# Nanobody substitutions against a GNAT family acetyltransferase

A surface that mixes acidic, basic and hydrophobic side chains poses an awkward problem: a binder must cover the nonpolar groups while leaving nearby charges with a partner or with access to water. Here that surface belonged to an acetyltransferase (GNAT) family protein from Bacillota, and the binder was a 113-residue nanobody (VHH).

Target sequence: MKFEPIDIKKHRDYIILFRRDSFVVSFGTDEEFGDEEEYLNWIKASASEFPDGFVMAWEDEIPIGQIELTIRKYEGKTIGYTNLYYLIPEKRGLGLGKELHRYALQFFRKHGISEYHLRVSPSNQ

Starting nanobody: DVQLQASGGGSVQAGGSLRLSCVASQNEFKYFAYGWYRQVPGSQRERVALIGATISALAGSVEGRFTISRDNAKNSIYLQMNNLKPEDSAVYYCRAESGEDYWGQGTQVTVSS

This is the structural model for those sequences.
């Protein structure tokens, strides 16, 4: 499994597919997803500061997952957040979630973050 | 460049079924995501389905009635349309995305009550 920064221009439909499926997993429907352009603009803005926090996971040139990580200042602290860990259904239950988490820990360590919140919460911005 | 050929439209009564096909000319077909869109005169195109390599998403208005699938060996994408309603009447287009938008020619679906 390889991680590469999200390329919105080349992989817009996959980004949308993955995020909508994460809503289906969490809520049974993707109707709560909201505005796709707002989501993509959020990715673009957030990735401009930390491109390595917004990555697609690849296997054999096929997108199989996505990771979205943010860093925010809150009450005088700098805190990390895991906004999305996503794997396609065929790759779940195989221990690959540990590789997503390892990537996130390396990202936070690289950026000097010692406190982070692990969220599997696609409904948050 | 990608060339897309859509077919399978026609006229059916409400409750009927149709299957739309879209054949792509791209050698790297298995990497692309594809979609089906529909348009009623005077309106913008509406996405009804997306499909990647292994997963898909359907618009809420067609969920449970339509199915999107792909056959990589035939470079083809299908939209199976069941329990058709008059409001499904539109010109249907297939689309591919690989940095630029590529559109097929439309195929007319007409559902009579």

Every structure and binding outcome here came from computation, not experiment. Residues were numbered sequentially along each chain, without an antibody numbering scheme.

In the starting model, nanobody A33, L50 and I55 together covered the target's helical residues D13, Y14, L17 and F18. Nanobody R95 and R47 formed salt bridges with target D13 and E36, respectively. A script chose the substitutions, and each design was built from the running best and compared with it.

## 1. S98R

S98R in CDR3 left predicted affinity about the same. The serine had no steady target contact, whereas arginine formed a salt bridge with target E61. The pose shifted: nanobody Y37 and R47 gained polar contacts with target D13, while nanobody Y31 left target E61. Gains and losses may have cancelled, and the starting nanobody remained the running best.

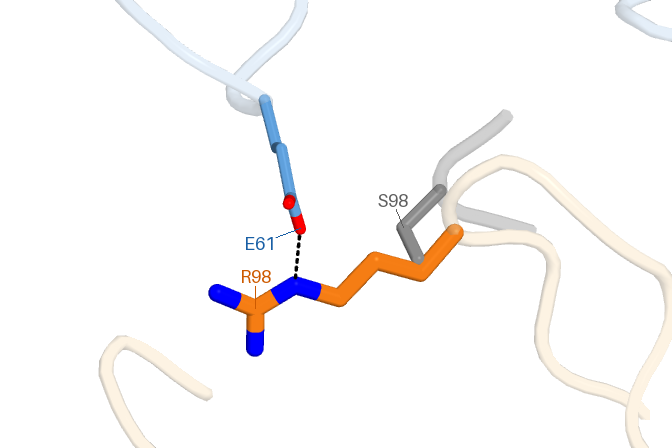
S98R beside target E61, with the old binder laid onto the new pose, the old side chain in gray, the new one in orange and the target in blue. Dashes in these pictures mark polar contacts in a single prediction; the discussion ignores those that don't recur across predictions.

## 2. Y31F

With Y31F in CDR1, predicted affinity was essentially unchanged. Phenylalanine lay against target E61 as tyrosine had, and its backbone formed a hydrogen bond to target Y14. The tyrosine hydroxyl appeared to contribute little, and the substitution was not kept.

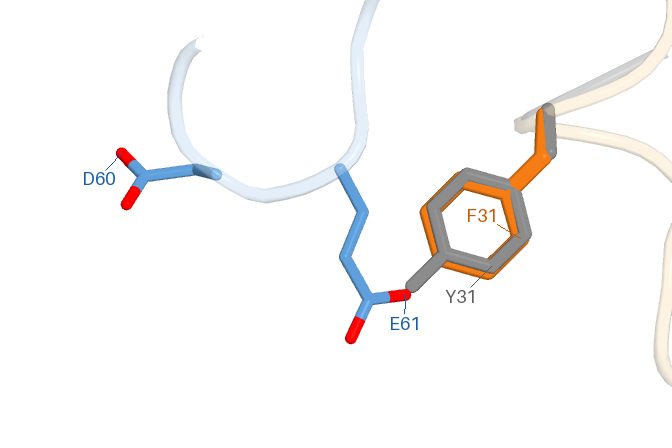
Y31F with target D60 and E61.

## 3. F32R

F32R in CDR1 increased predicted affinity. Both phenylalanine and arginine only grazed target Y14, so direct contacts did not explain the gain. An effect on the loop's conformation was possible but unproven. This design became the running best.

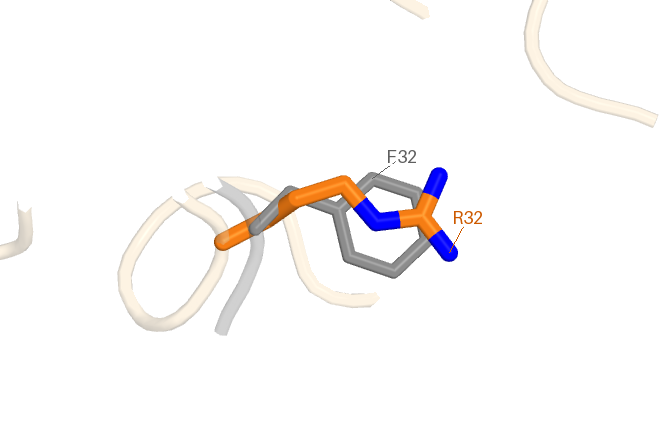
F32R, with no target residue close enough to be drawn.

## 4. S98R

S98R, now made on top of F32R, sharply decreased predicted affinity. Serine had brushed target K9 and K10; arginine again paired with target E61 in a shifted pose. Despite new contacts elsewhere, nanobody Y31 and A53 lost their backbone hydrogen bonds to target Y14. A substitution that had been neutral thus became costly, perhaps because the shift now disturbed a better arrangement.

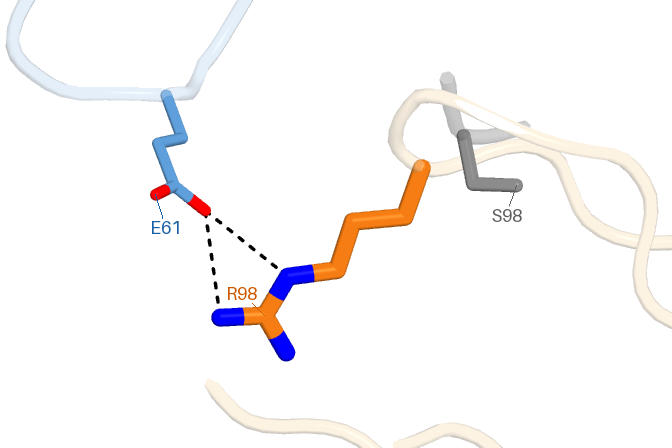
S98R and target E61, with the old binder laid onto the new pose.

## 5. S98Y

Predicted affinity decreased greatly with S98Y. The tyrosine found no steady partner to replace serine's slight contact with target K9 and K10, and nanobody Y31 no longer rested on target E61. The ring seemed to add bulk to CDR3 without any compensating interaction.

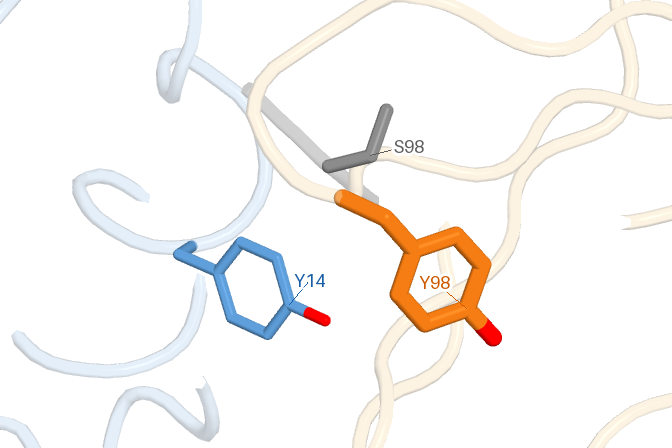
S98Y and target Y14, with the old binder superposed on the new pose.

## 6. G52L

G52L in CDR2 caused a large decrease in predicted affinity. Glycine had only skimmed target Y14 and L17, while leucine pressed against target Y14 and F18. Although some contacts formed elsewhere, nanobody Y31 and A53 lost their backbone hydrogen bonds to target Y14. The added side chain probably obstructed the close approach that those bonds required.

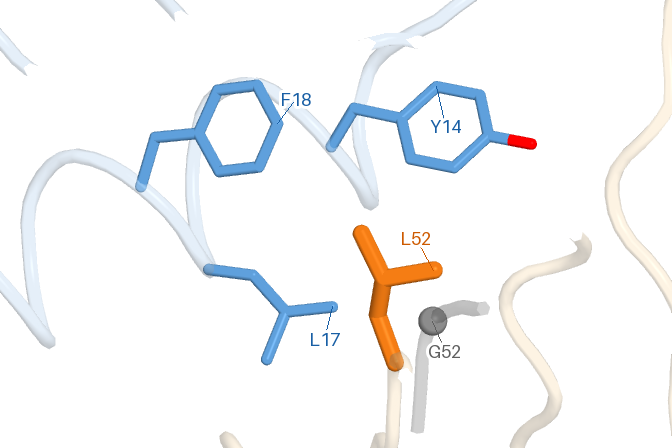
G52L among target Y14, L17 and F18.

## 7. S56L

S56L, also in CDR2, decreased predicted affinity steeply. Serine had made marginal contact with target L17. A leucine might seem a good match for that hydrophobic neighbour, but the complex could not be modelled with confidence, so no new contacts were available to explain the loss.

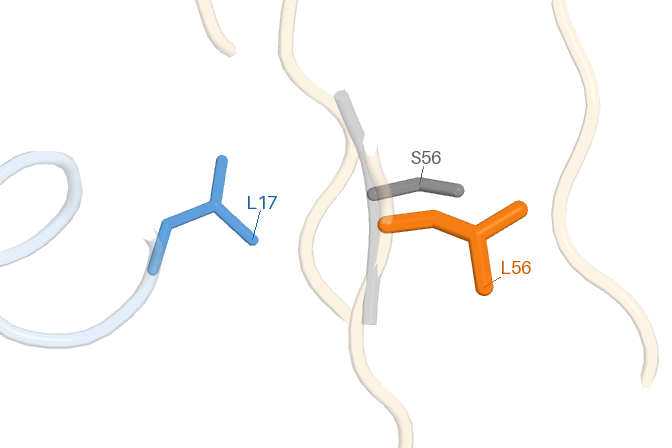
S56L near target L17.

## 8. A33L

With A33L in CDR1, predicted affinity decreased sharply. Alanine had nestled against target Y14, and the leucine variant had no reliable binding pose. A plausible reading was that the space there fitted a methyl group but not a larger, branched side chain.

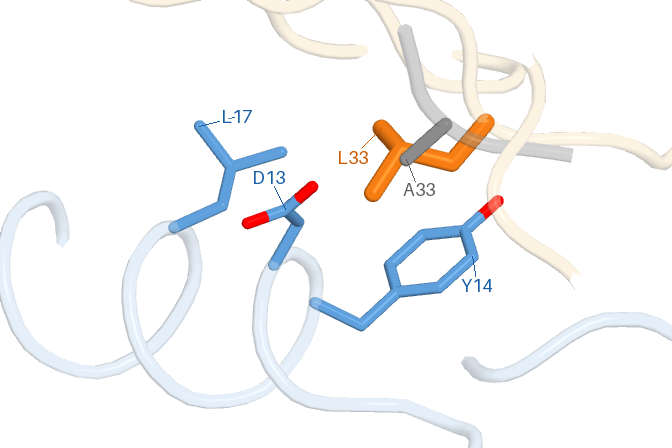
A33L with target D13, Y14 and L17.

## 9. S98N

S98N made no appreciable difference to predicted affinity. Asparagine gave up serine's glancing contact with target K9 and K10 and held no steady contact of its own. On this background, the position seemed to tolerate a small polar residue better than arginine or tyrosine. The running best still carried F32R alone.

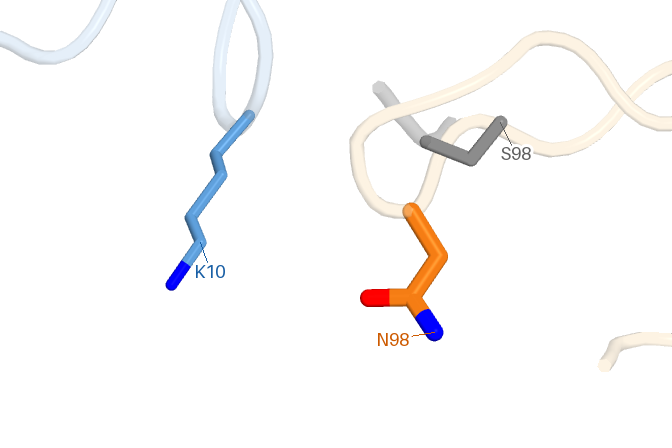
S98N near target K10.

## 10. T54V

T54V in CDR2 decreased predicted affinity. Threonine had both touched target E90 and formed a hydrogen bond with it. Valine, similar in shape but with a methyl in place of the hydroxyl, kept the contact and lost the bond. This suggested that the target carboxylate favored a polar partner.

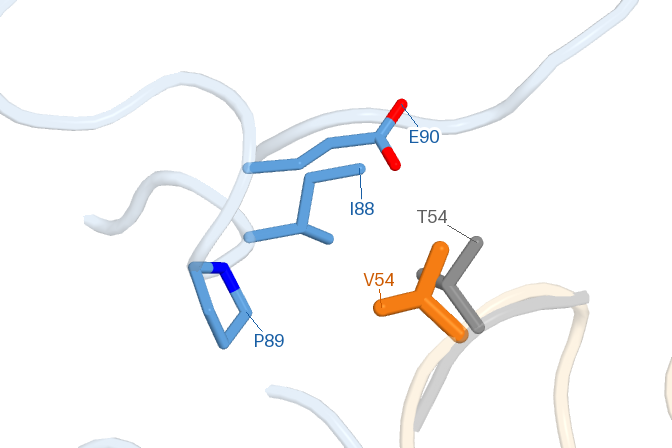
T54V beside target I88, P89 and E90.

## 11. A33P

A33P brought a large decrease in predicted affinity. Proline retained alanine's contact with target Y14 and also reached target D13, but nanobody Y31 and L50 parted from target E61 and I16, respectively. Its ring, which restricts the backbone and removes the amide hydrogen, may have altered how the nanobody sat.

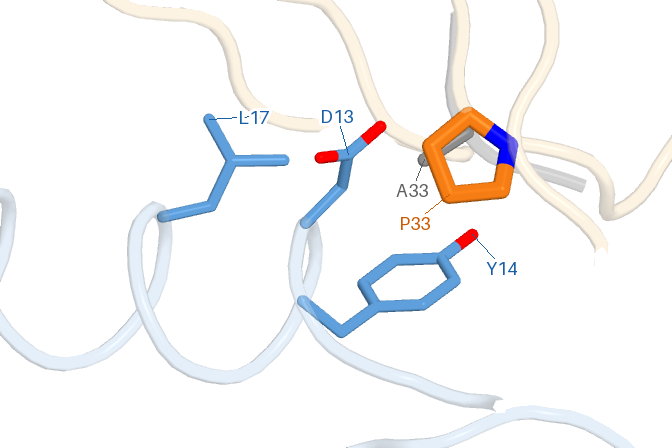
A33P with target D13, Y14 and L17.

## 12. A33Y

Predicted affinity decreased greatly with A33Y. Whereas alanine had fitted against target Y14, tyrosine gave no trustworthy pose. Together with leucine and proline, it pointed to little spare room at this nanobody position.

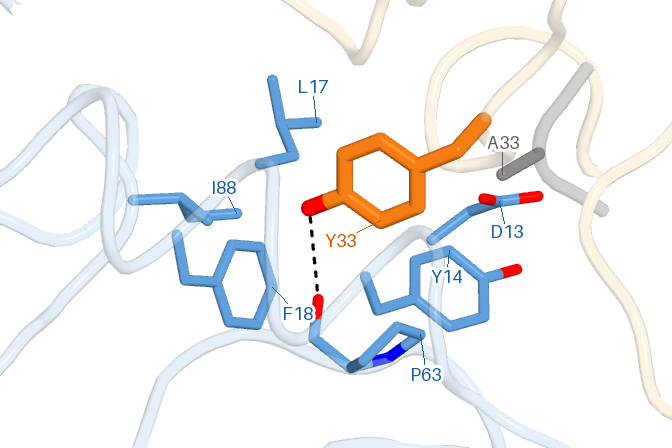
A33Y amid target D13, Y14, L17, F18, P63 and I88.

## 13. E97T

E97T in CDR3 decreased predicted affinity. Glutamate had lain along target K10, H11, D13 and Y14, with hydrogen bonds to the backbone of the latter pair. Threonine made only faint contact, and as the pose shifted, nanobody Y31 lost its backbone bond to target Y14. The new side chain was probably too short to bond with the target backbone.

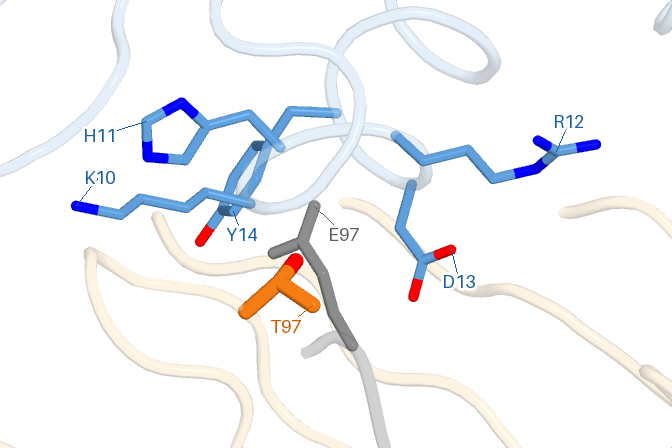
E97T alongside target K10, H11, R12, D13 and Y14.

## 14. Y31G

Y31G in CDR1 increased predicted affinity. Glycine gave up the ring's contacts with target E61 and I62 but kept the backbone hydrogen bond to target Y14, and nanobody E97 gained a hydrogen bond to target H11. Consistent with the neutral Y31F, the backbone seemed to matter more here than the side chain. The running best became Y31G/F32R.

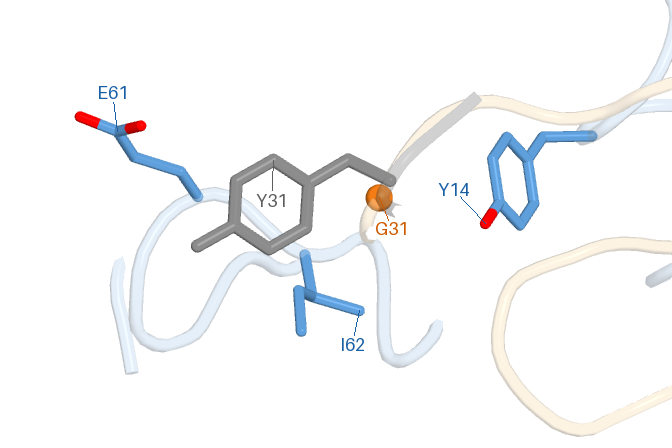
Y31G with target Y14, E61 and I62.

## 15. G99R

G99R in CDR3 decreased predicted affinity by a wide margin. Glycine had scarcely reached target K9. Arginine formed salt bridges with target E4 and E61, leaned on target W58 and bonded to the backbone of target D60. However, nanobody A53 and T54 lost their hydrogen bonds to target Y14 and E90, respectively. The new interactions apparently could not repay the disruption of established ones.

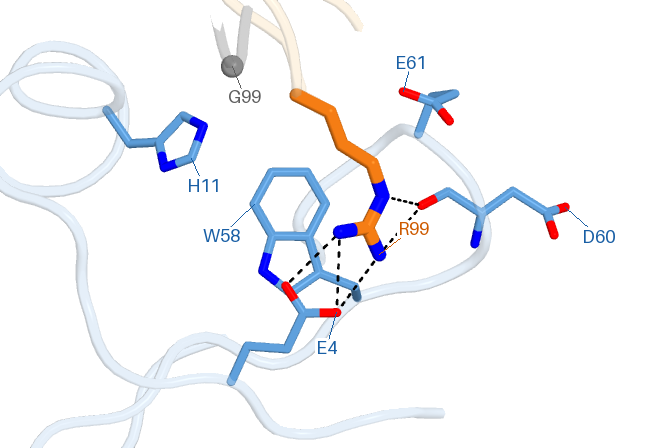
G99R with target E4, H11, W58, D60 and E61, the old binder laid onto the new pose.

## 16. E97Q

Predicted affinity held roughly steady with E97Q. The neutral amide removed a negative charge near target D13, which regained its salt bridge with nanobody R95. Glutamine bonded to the backbone of target K9 and D13 and touched target R12, but lacked glutamate's bonds to target H11 and Y14. The exchange appeared even and was not carried forward.

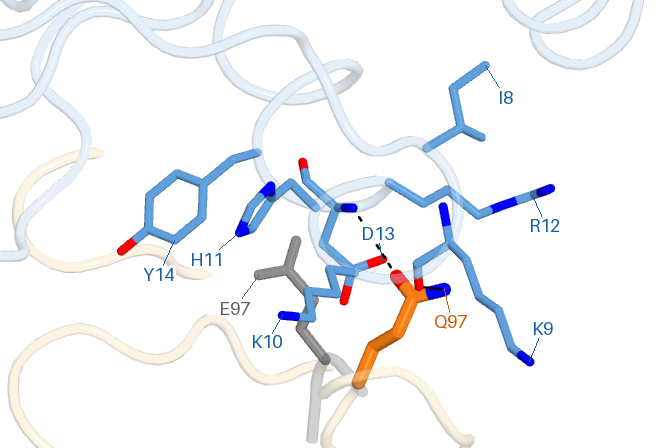
E97Q beside the target stretch from I8 to Y14.

## 17. A33S/G52M

Together, A33S/G52M sharply decreased predicted affinity. The alanine had rested on target Y14, and the glycine had lightly touched target Y14 and L17. No dependable pose emerged for the variant. Crowding near target Y14 would fit the earlier results at both positions, but neither substitution could be blamed individually.

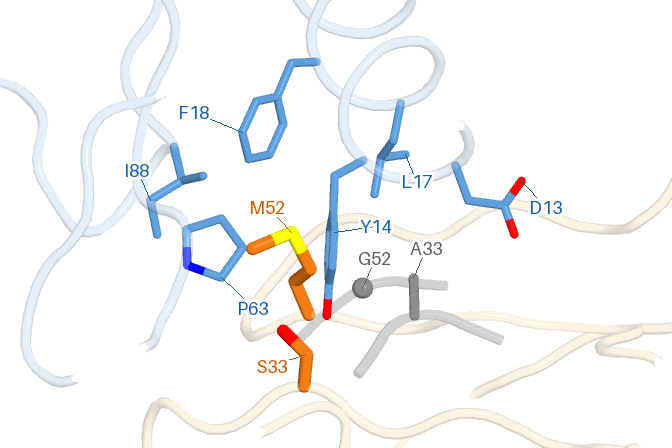
A33S/G52M with target D13, Y14, L17, F18, P63 and I88.

## 18. T54R/E97R

T54R/E97R, spanning CDR2 and CDR3, increased predicted affinity. Nanobody R54 replaced threonine's hydrogen bond to target E90 with a salt bridge and also lay against target I62 and I88, a suitable setting for a long side chain with a charged tip. Nanobody R97 exchanged glutamate's contacts, including its closeness to acidic target D13, for a hydrogen bond to the backbone of target K9 and contact with target R12.

The gain came despite like charges nearby, target K91 for R54 and target R12 for R97. Neither substitution was tried alone, so the credit belonged to the pair, and both joined the running best.

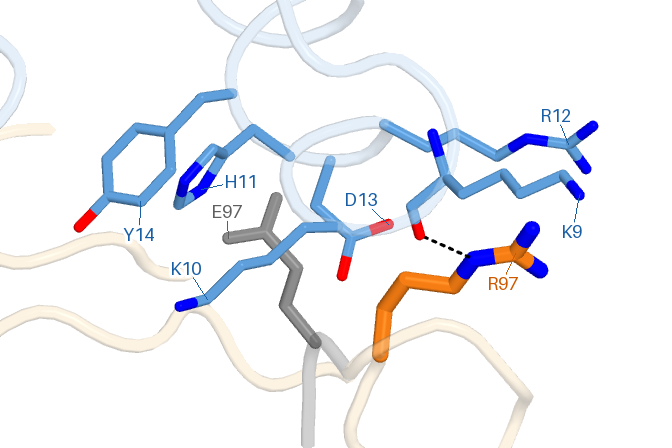
E97R beside the target stretch from K9 to Y14.

## 19. A33L

A33L, repeated on the new running best, again caused a steep decrease in predicted affinity. Alanine had been in contact with target D13 and Y14, and the leucine variant could not be placed reliably. The intervening substitutions had apparently opened no extra room, and alanine was retained.

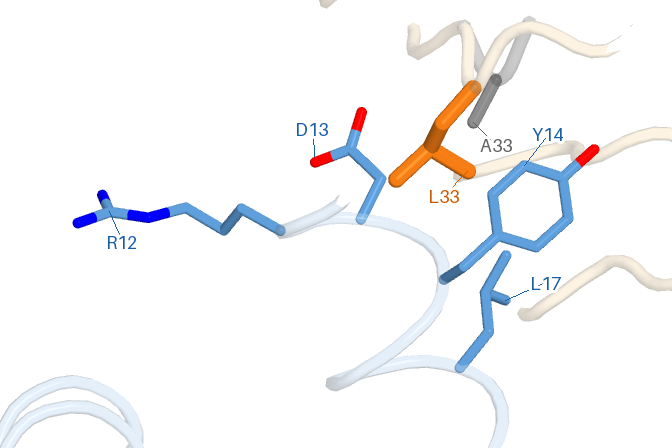
A33L with target R12, D13, Y14 and L17, the variant laid onto the earlier design's pose.

## The final design and what the target favored

The overall best was design 18, carrying Y31G/F32R/T54R/E97R. Its predicted affinity was far higher than that of the starting nanobody, and its interface was modelled with confidence.

Final sequence: DVQLQASGGGSVQAGGSLRLSCVASQNEFKGRAYGWYRQVPGSQRERVALIGARISALAGSVEGRFTISRDNAKNSIYLQMNNLKPEDSAVYYCRARSGEDYWGQGTQVTVSS

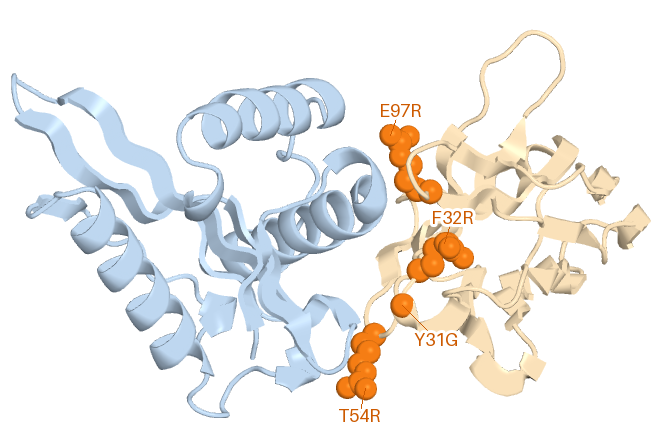
The whole final complex, with the target in pale blue, the nanobody in pale orange and the side chains that differ from the start as orange spheres.

The predictions favored a close fit around target Y14, with backbone hydrogen bonds from nanobody G31 and A53, alanine at nanobody position 33 and glycine at 52. Beside these, the hydrophobic nanobody residues L50 and I55 covered target I16, L17 and F18, although no alternatives to them were tried. Arginine was preferred to phenylalanine at nanobody position 32, for no evident contact reason.

Around that core, the predictions favored polar side chains with enough reach: a hydrogen bond donor or positive charge at nanobody position 54, facing target E90, and a long side chain at 97 that could bond to the target backbone. Nanobody E28, R47 and R95 added salt bridges with target K10, E36 and D13, respectively.

The predictions disfavored larger residues or proline at nanobody position 33, bulk at 52, 56, 98 and 99, valine at 54 and threonine at 97. New salt bridges to target E61 brought no increase in predicted affinity, and designs that lost the backbone bond from nanobody A53 to target Y14 fared far worse, whatever contacts they gained.